# Interface edits in a minibinder against a trafficking protein particle complex subunit

A phenylalanine projecting from a helix lay at the centre of the site on the target, a trafficking protein particle complex subunit. Hydrophobic side chains and a histidine surrounded it, with a patch of aspartates to one side. The structures and outcomes described here were all computed, and nothing was measured.

Target sequence: MSLIGQGSNYYFVIVGKSDNPIFELEYTTKSTEKSSENRNLSQFIAHSSLDLIDESSFSANNSNMYLKVIDKFNEYYVTAFVCASSTVKFLLLHDANKIEDASLRAFFTDIYEIYCKFTLNTFYELHTPIRSSVFEKKALALAKKYLP

Starting binder, 93 residues: GYGRRLYKIYLEFDNASSSKERKEIVARTRKLADKLSKENGEPLDPKVEKLFEKFKKVKKVKKSHRNEFLEILYNMLKIVREGQRERKARASQ

Here is the predicted structure of the unmutated complex.
């Protein structure tokens, strides 16, 4: 199966301190599959890598929040970004290593920025679901900008 | 880690060619689920208990049941992760 001819499917999730999903985004560059079937598997795969993220995040610091690809499940790669406190984790599930590392780093850096702004400007309680269409639109715009 | 082990079980289910194979996979998964629940001190979600009962009662376990099977595996992952968090909390005291 060729990933180039089918478009790319992405699953992005922000995970809180109790492994709870705070924000989820499904993004595809072309309409190819039904989201409900892929969503369950994407959720499972992303959460299956949390052990490795926790192990890697013990050594994380402000200069090393971007952990790169931390796990691979057949044709799926999990790329991670962990804030300095290691209590909130940002995960991207993607099909292949067609994405430049610089683009992945930029995506996570910009997502982290909008997340931080969101947590400072609202009545938002940390580690709870983000229920903001503005946040979702900004996240989607960043996905379109950096994820081919 | 347990994430990769559980993913391999999912692949066995998804790649199985018969209901008999899927039923055997579910039966082995039940044994693992019970073991993990005991070792980590966390009960299985009641919804997951009902899913295991459903898989025992249906005449055929089809590939289309894979999302329900993923719900089982997801609960097993949460059980292991909760046990790990509890052990880390005790180690920090």
């Amino acid at each position: 199966m060729s990933l180039i001819g089918q478009g790319s499917n992405y699953y992005f999730v922000i995970v809180g301190k109790s492994d709870n999903p705070i924000f989820e985004l499904e993004y595809t560059t072309k309409s190819t599959e039904k989201s409900s079937e892929n969503r369950n598997l994407s959720q499972f795969i992303a959460h299956s890598s949390l052990d490795l993220i926790d192990e890697s995040s013990f050594s994380a610091n402000n200069s090393n929040m971007y952990l790169k690809v931390i796990d691979k499940f057949n044709e799926y790669y999990v790329t991670a970004f962990v804030c300095a406190s290691s209590t909130v984790k940002f995960l991207l599930l993607h099909d292949a290593n067609k994405i430049e590392d610089a683009s992945l780093r930029a995506f996570f850096t910009d997502i982290y920025e909008i997340y931080c702004k969101f947590t400072l400007n609202t009545f938002y309680e940390l580690h709870t679901p983000i229920r903001s269409s503005v946040f979702e639109k900004k996240a989607l715009a960043l996905a379109k900008k950096y994820l081919p | 880690g347990y994430g990769r082990r559980l993913y391999k079980i999912y692949l066995e289910f998804d790649n199985a060619s018969s209901s008999k194979e899927r039923k055997e996979i579910v039966a082995r998964t039940r044994k693992l689920a019970d073991k993990l629940s005991k070792e980590n001190g966390e009960p299985l979600d009641p919804k997951v208990e009902k899913l295991f009962e459903k898989f025992k009662k249906v005449k055929k376990v089809k590939k289309s049941h894979r999302n329900e099977f993923l719900e089982i595996l997801y609960n097993m992952l949460k059980i292991v992760r909760e046990g790990q968090r509890e052990r880390k909390a005790r180690a920090s005291q």

The binder engaged the target through helices 1 and 4. Its Leu6, Tyr7, Leu70, Leu73, Tyr74 and Leu77 gathered around target Phe44, while its Arg81 and Arg85 reached the aspartates. Each design was made from and compared with the baseline, the best design up to that point.

(1) Gly1→Tyr gave a large predicted loss. The binder's terminal glycine had only grazed target Asp51, and with tyrosine the model could not place the binder reliably. A bulky ring may have been hard to accommodate, but so faint a contact did not explain the size of the loss.

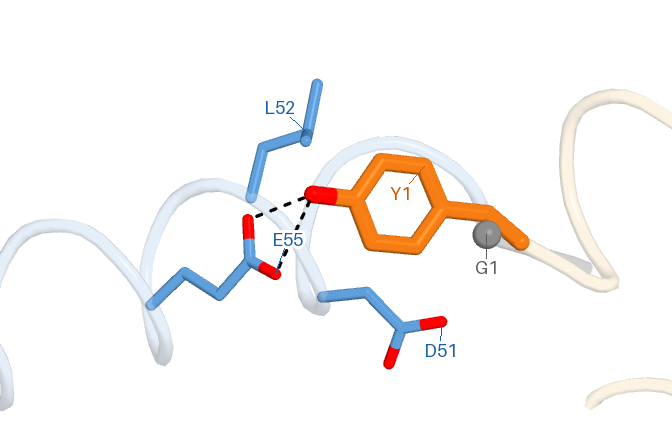
Gly1→Tyr, with the old residue in gray, the new side chain in orange and target Asp51, Leu52 and Glu55 in blue. Each close-up shows one of several predicted models, with close polar atoms joined by dashes; the discussion ignores those that don't recur across predictions.

(2) Leu77→Arg made the design far less likely to bind, by the model. Leucine had rested against target Phe44, His47 and Ser48, whereas arginine yielded no dependable complex. Burying a long, charged side chain beside Phe44 was probably costly.

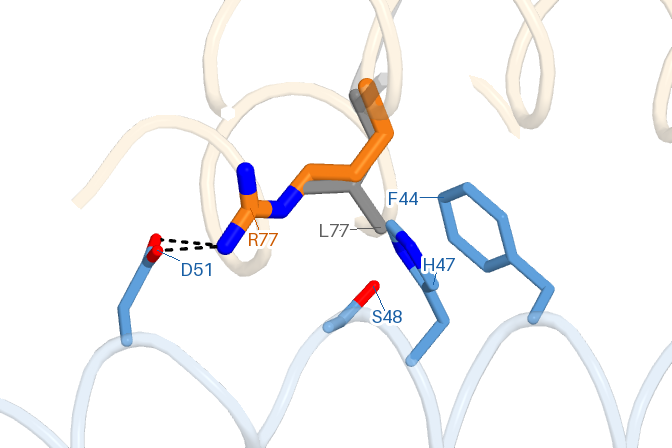
Leu77→Arg beside target Phe44, His47, Ser48 and Asp51.

(3) Tyr10→Met was predicted to diminish binding sharply. Tyrosine had packed against target Leu41, which methionine scarcely reached, and binder Arg4 lost its hydrogen bond to the backbone of target Lys72. The broad ring apparently filled space that a slender, flexible chain could not.

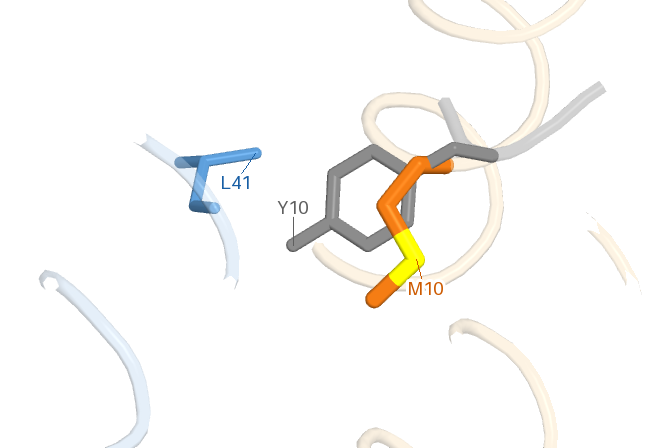
Tyr10→Met next to target Leu41.

(4) Leu11→Phe/Arg81→Tyr/Arg85→Gln produced a much poorer predicted binder. Leu11 had only brushed target Asn74, but Arg81 had formed salt bridges with target Asp19, Asp51 and Asp54, and Arg85 with Asp19. No reliable arrangement emerged afterwards. Removing positive charge from the acidic patch was a plausible cause, though the edits were not separated.

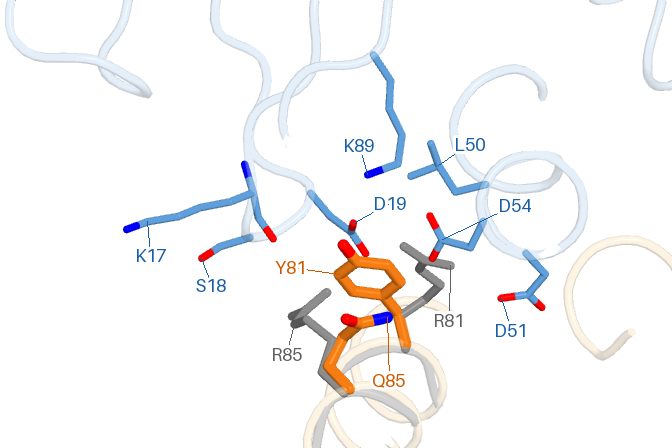
Arg81→Tyr/Arg85→Gln laid onto the earlier design's pose, near target Ser18, Asp19, Asp51 and Asp54.

(5) His65→Ser/Tyr74→Met/Arg85→Lys was expected to hurt binding badly, and left the binder's placement uncertain. His65 had made no lasting contact, Tyr74 had lain against target Phe44 and hydrogen-bonded to His47, and Arg85 had paired with target Asp19. Since lysine kept the charge, losing the polar ring at 74 was a likelier, though unproven, explanation.

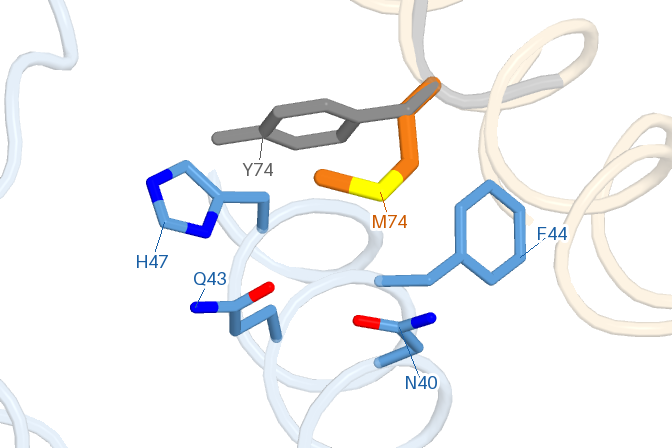
Tyr74→Met laid onto the earlier design's pose, with target Asn40, Gln43, Phe44 and His47.

(6) Arg4→His brought a predicted gain and became the baseline. Arginine had made a salt bridge with target Asp71 and a hydrogen bond to the Lys72 backbone. Histidine instead hydrogen-bonded to Asp71 and packed against both it and target Phe73. A compact polar ring seemed to suit this mixed acidic and aromatic surface.

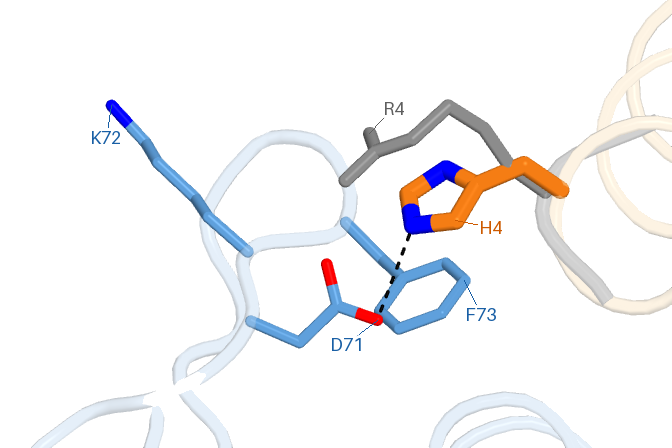
Arg4→His facing target Asp71, Lys72 and Phe73.

(7) Leu70→Ile was predicted to boost binding and was carried forward with His4. Both side chains touched target Asn40, Leu41 and Phe44, and binder Asn67 lost its packing against Asn40. Branching nearer the backbone may have improved the fit, but the contacts did not account for the gain.

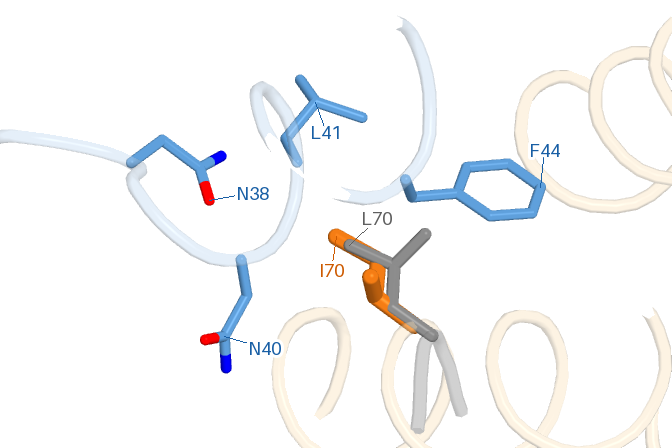
Leu70→Ile among target Asn38, Asn40, Leu41 and Phe44.

(8) Asn67→Asp/Tyr74→Trp/Arg81→His led to a large predicted loss. Asp67 brought a negative charge near target Glu37. Trp74 still met target Phe44 and His47 but lacked tyrosine's hydrogen bond and its contact with Gln43, and binder Ile70 parted from Phe44. His81 stayed against target Leu50 but exchanged the salt bridges for a hydrogen bond to Asp51. Any of these changes could have contributed.

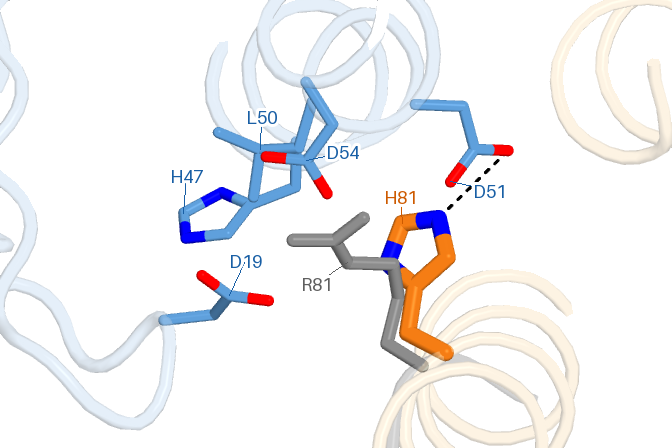
Arg81→His with target Asp19, His47, Leu50, Asp51 and Asp54.

(9) With Tyr7→Ile/Leu73→Ser/Arg81→Asn, the model found the design much less likely to bind and gave no trustworthy complex. Tyr7 had covered target Phe44, Ile45 and Phe73, Leu73 had adjoined Phe44, and Arg81 had bridged the aspartates. Hydrophobic packing and charge pairing probably suffered together.

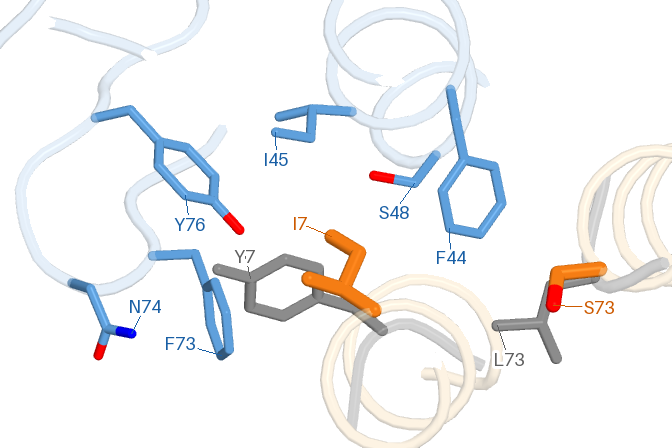
Tyr7→Ile/Leu73→Ser around target Phe44, Ile45 and Phe73.

(10) Lys63→Arg/Tyr74→His/Gln84→Arg yielded a better predicted binder, and all three edits entered the baseline. Position 63 made no steady contact before or after, and His74 preserved tyrosine's packing on target Gln43, Phe44 and His47, along with the hydrogen bond to His47. Arg84 formed a salt bridge with target Asp51, which glutamine had hardly reached. Binder Lys78 also settled against His47, and Arg81 no longer lay near the like charge of target Lys89. The new salt bridge may have mattered, but no edit was isolated.

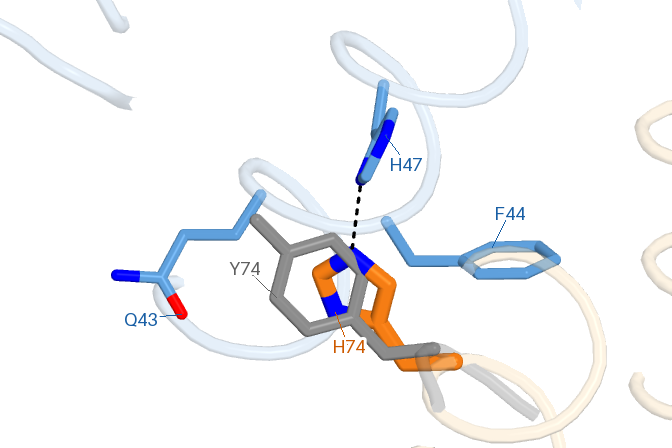
Tyr74→His alongside target Gln43, Phe44 and His47.

(11) Leu73→Ile left predicted binding about the same and was not kept. Either isomer packed against target Phe44, suggesting some freedom in hydrophobic shape here. Binder Tyr7 gained contact with target Leu41, while Arg85 lost its packing against target Asp19.

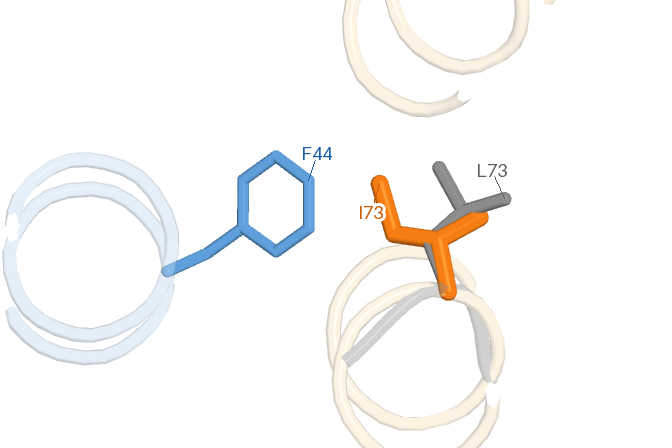
Leu73→Ile next to target Phe44.

(12) Leu77→Val was expected neither to help nor to hurt, and leucine stayed. Valine lost target Ser48 but retained Phe44 and His47, and packing against target Asp19 passed from binder Arg85 to Arg81. Taken with the arginine in design 2, this suggested that nonpolar character mattered more than reach.

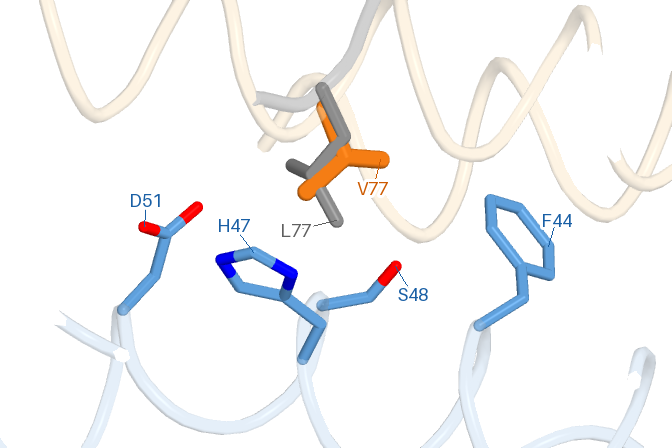
Leu77→Val beside target Phe44, His47, Ser48 and Asp51.

(13) Tyr7→Phe gave a comparable predicted binder, leaving the baseline in place. Phenylalanine kept the contacts with target Phe44, Ile45, Phe73 and Asn74 and added Leu41. The ring appeared to do the work, with little help from the hydroxyl.

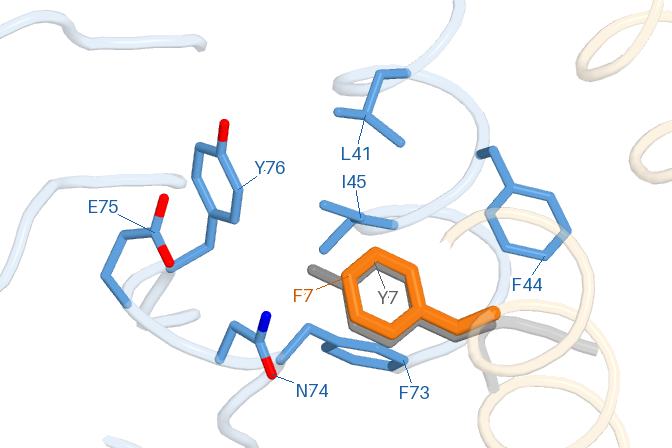
Tyr7→Phe among target Leu41, Phe44, Ile45, Phe73 and Asn74.

(14) Arg81→Met was predicted to diminish binding. Methionine lay against target His47, giving up Leu50 and the salt bridges to Asp19, Asp51 and Asp54. Binder Arg85 also lost packing against target Ser18 and Asp19, although Tyr7 picked up Leu41. As a lone edit, this supported the value of a positive charge facing the aspartates.

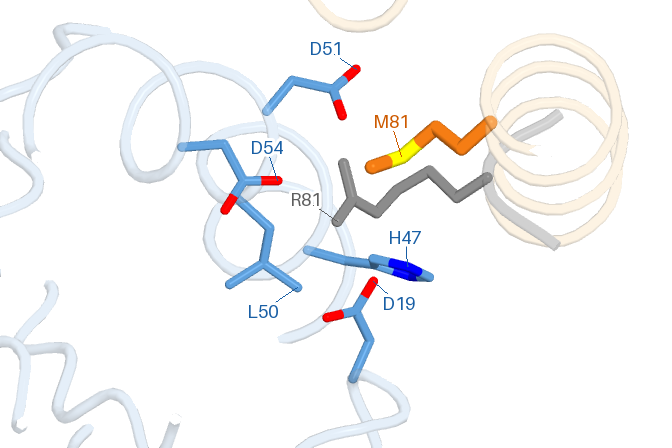
Arg81→Met near target Asp19, His47, Leu50, Asp51 and Asp54.

(15) Tyr2→Leu made no appreciable difference to predicted binding and was not adopted. Tyrosine had skimmed target Asp51 and leucine made no persistent contact, as expected for a peripheral position. Binder Tyr7 again gained contact with target Leu41.

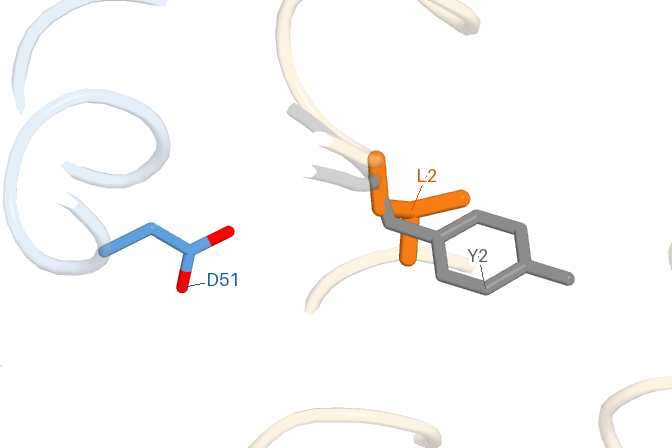
Tyr2→Leu with target Asp51.

(16) Gly1→Lys/His4→Trp/Tyr74's replacement His74→Asn resulted in a predicted loss. Where glycine had only grazed target Asp51, Lys1 touched Leu52 and paired with Glu55, and Trp4 reproduced histidine's contacts. Asn74 kept target Phe44 and the hydrogen bond to His47 but stopped packing against Gln43 and His47, and binder Lys78 also lost His47. Thinner packing there may have outweighed the new salt bridge, though the edits were not tested singly.

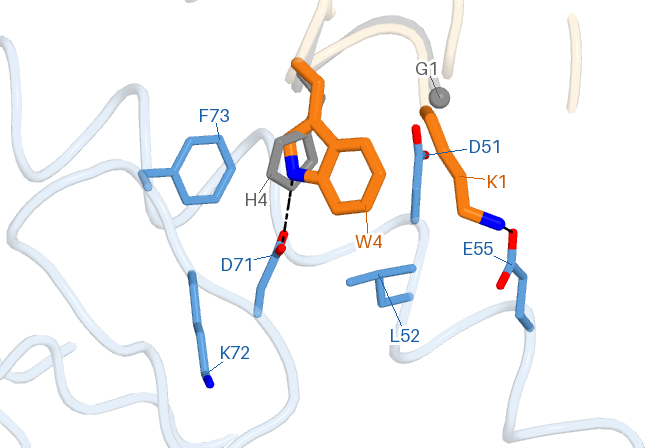
Gly1→Lys/His4→Trp with target Leu52, Glu55, Asp71 and Phe73.

(17) Arg81→Pro was expected to hurt binding severely. Proline held none of arginine's contacts, the binder shifted, and its Arg85 lost packing against target Ser18 and Asp19. Besides removing the charge, proline probably distorted helix 4, which would explain why it fared worse than methionine.

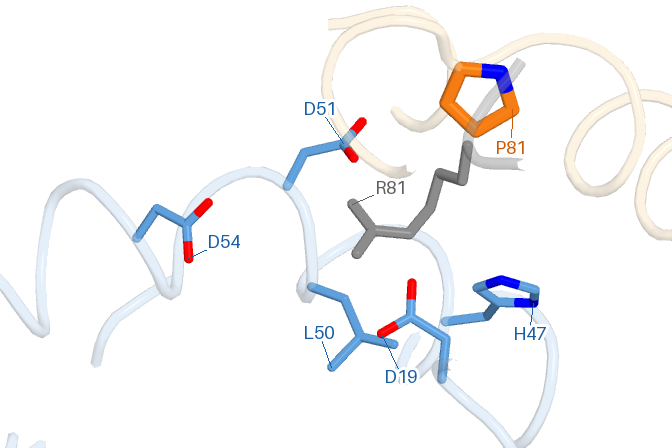
Arg81→Pro near target Asp19, His47, Leu50, Asp51 and Asp54.

(18) Arg66→Gln/Arg81→Glu/Arg84→Glu made a far poorer predicted binder. The arginines' salt bridges to target Glu37 and the aspartates disappeared, and neither Gln66 nor Glu84 held a steady contact. The binder took up a different position, with Glu81 paired to target Lys117. Repulsion from the acidic patch plausibly drove the move.

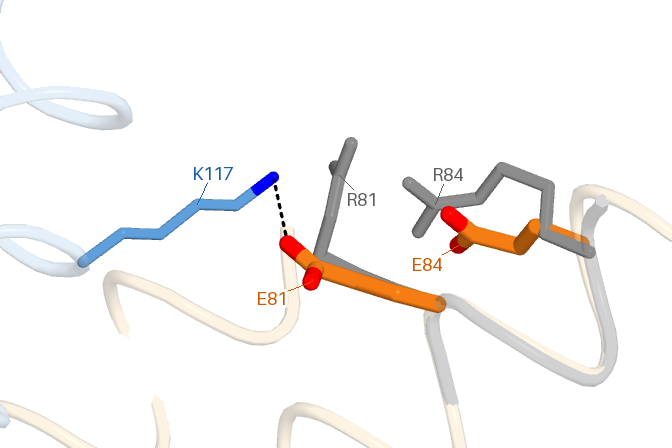
Arg81→Glu/Arg84→Glu with target Lys117, the old binder laid onto the new pose.

The best design overall was design 10, carrying Arg4→His/Lys63→Arg/Leu70→Ile/Tyr74→His/Gln84→Arg. It was a far better predicted binder than the start, and its interface was modelled with confidence.

Final sequence: GYGHRLYKIYLEFDNASSSKERKEIVARTRKLADKLSKENGEPLDPKVEKLFEKFKKVKKVKRSHRNEFIEILHNMLKIVREGRRERKARASQ

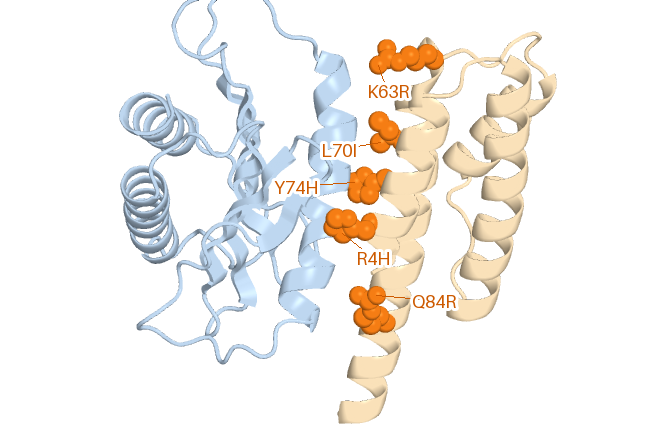
The final complex, with the target in pale blue, the binder in pale orange and side chains that differ from the start as orange spheres.

Around target Leu41, Phe44 and Ile45, the predictions favored a hydrophobic binder face: aromatic rings at 7 and 10, isoleucine at 70, and aliphatic side chains at 73 and 77, beside the untested Leu6. Phe7, Ile73 and Val77 were each tolerated. At the edges of this face they favored polar rings, with histidine at 4 against target Asp71 and Phe73, and histidine or tyrosine at 74 to both pack against and hydrogen-bond with target His47.

Opposite target Asp19, Asp51 and Asp54, the predictions favored positive charge, most clearly arginine at binder position 81. Arg84 and Arg85 joined it there and Arg66 paired with target Glu37, although those positions were edited only in combination. The changes to avoid, by the model, were tyrosine at 1, loss of the ring at 10, a buried charge at 77, proline within helix 4, and neutral or acidic replacements for Arg81.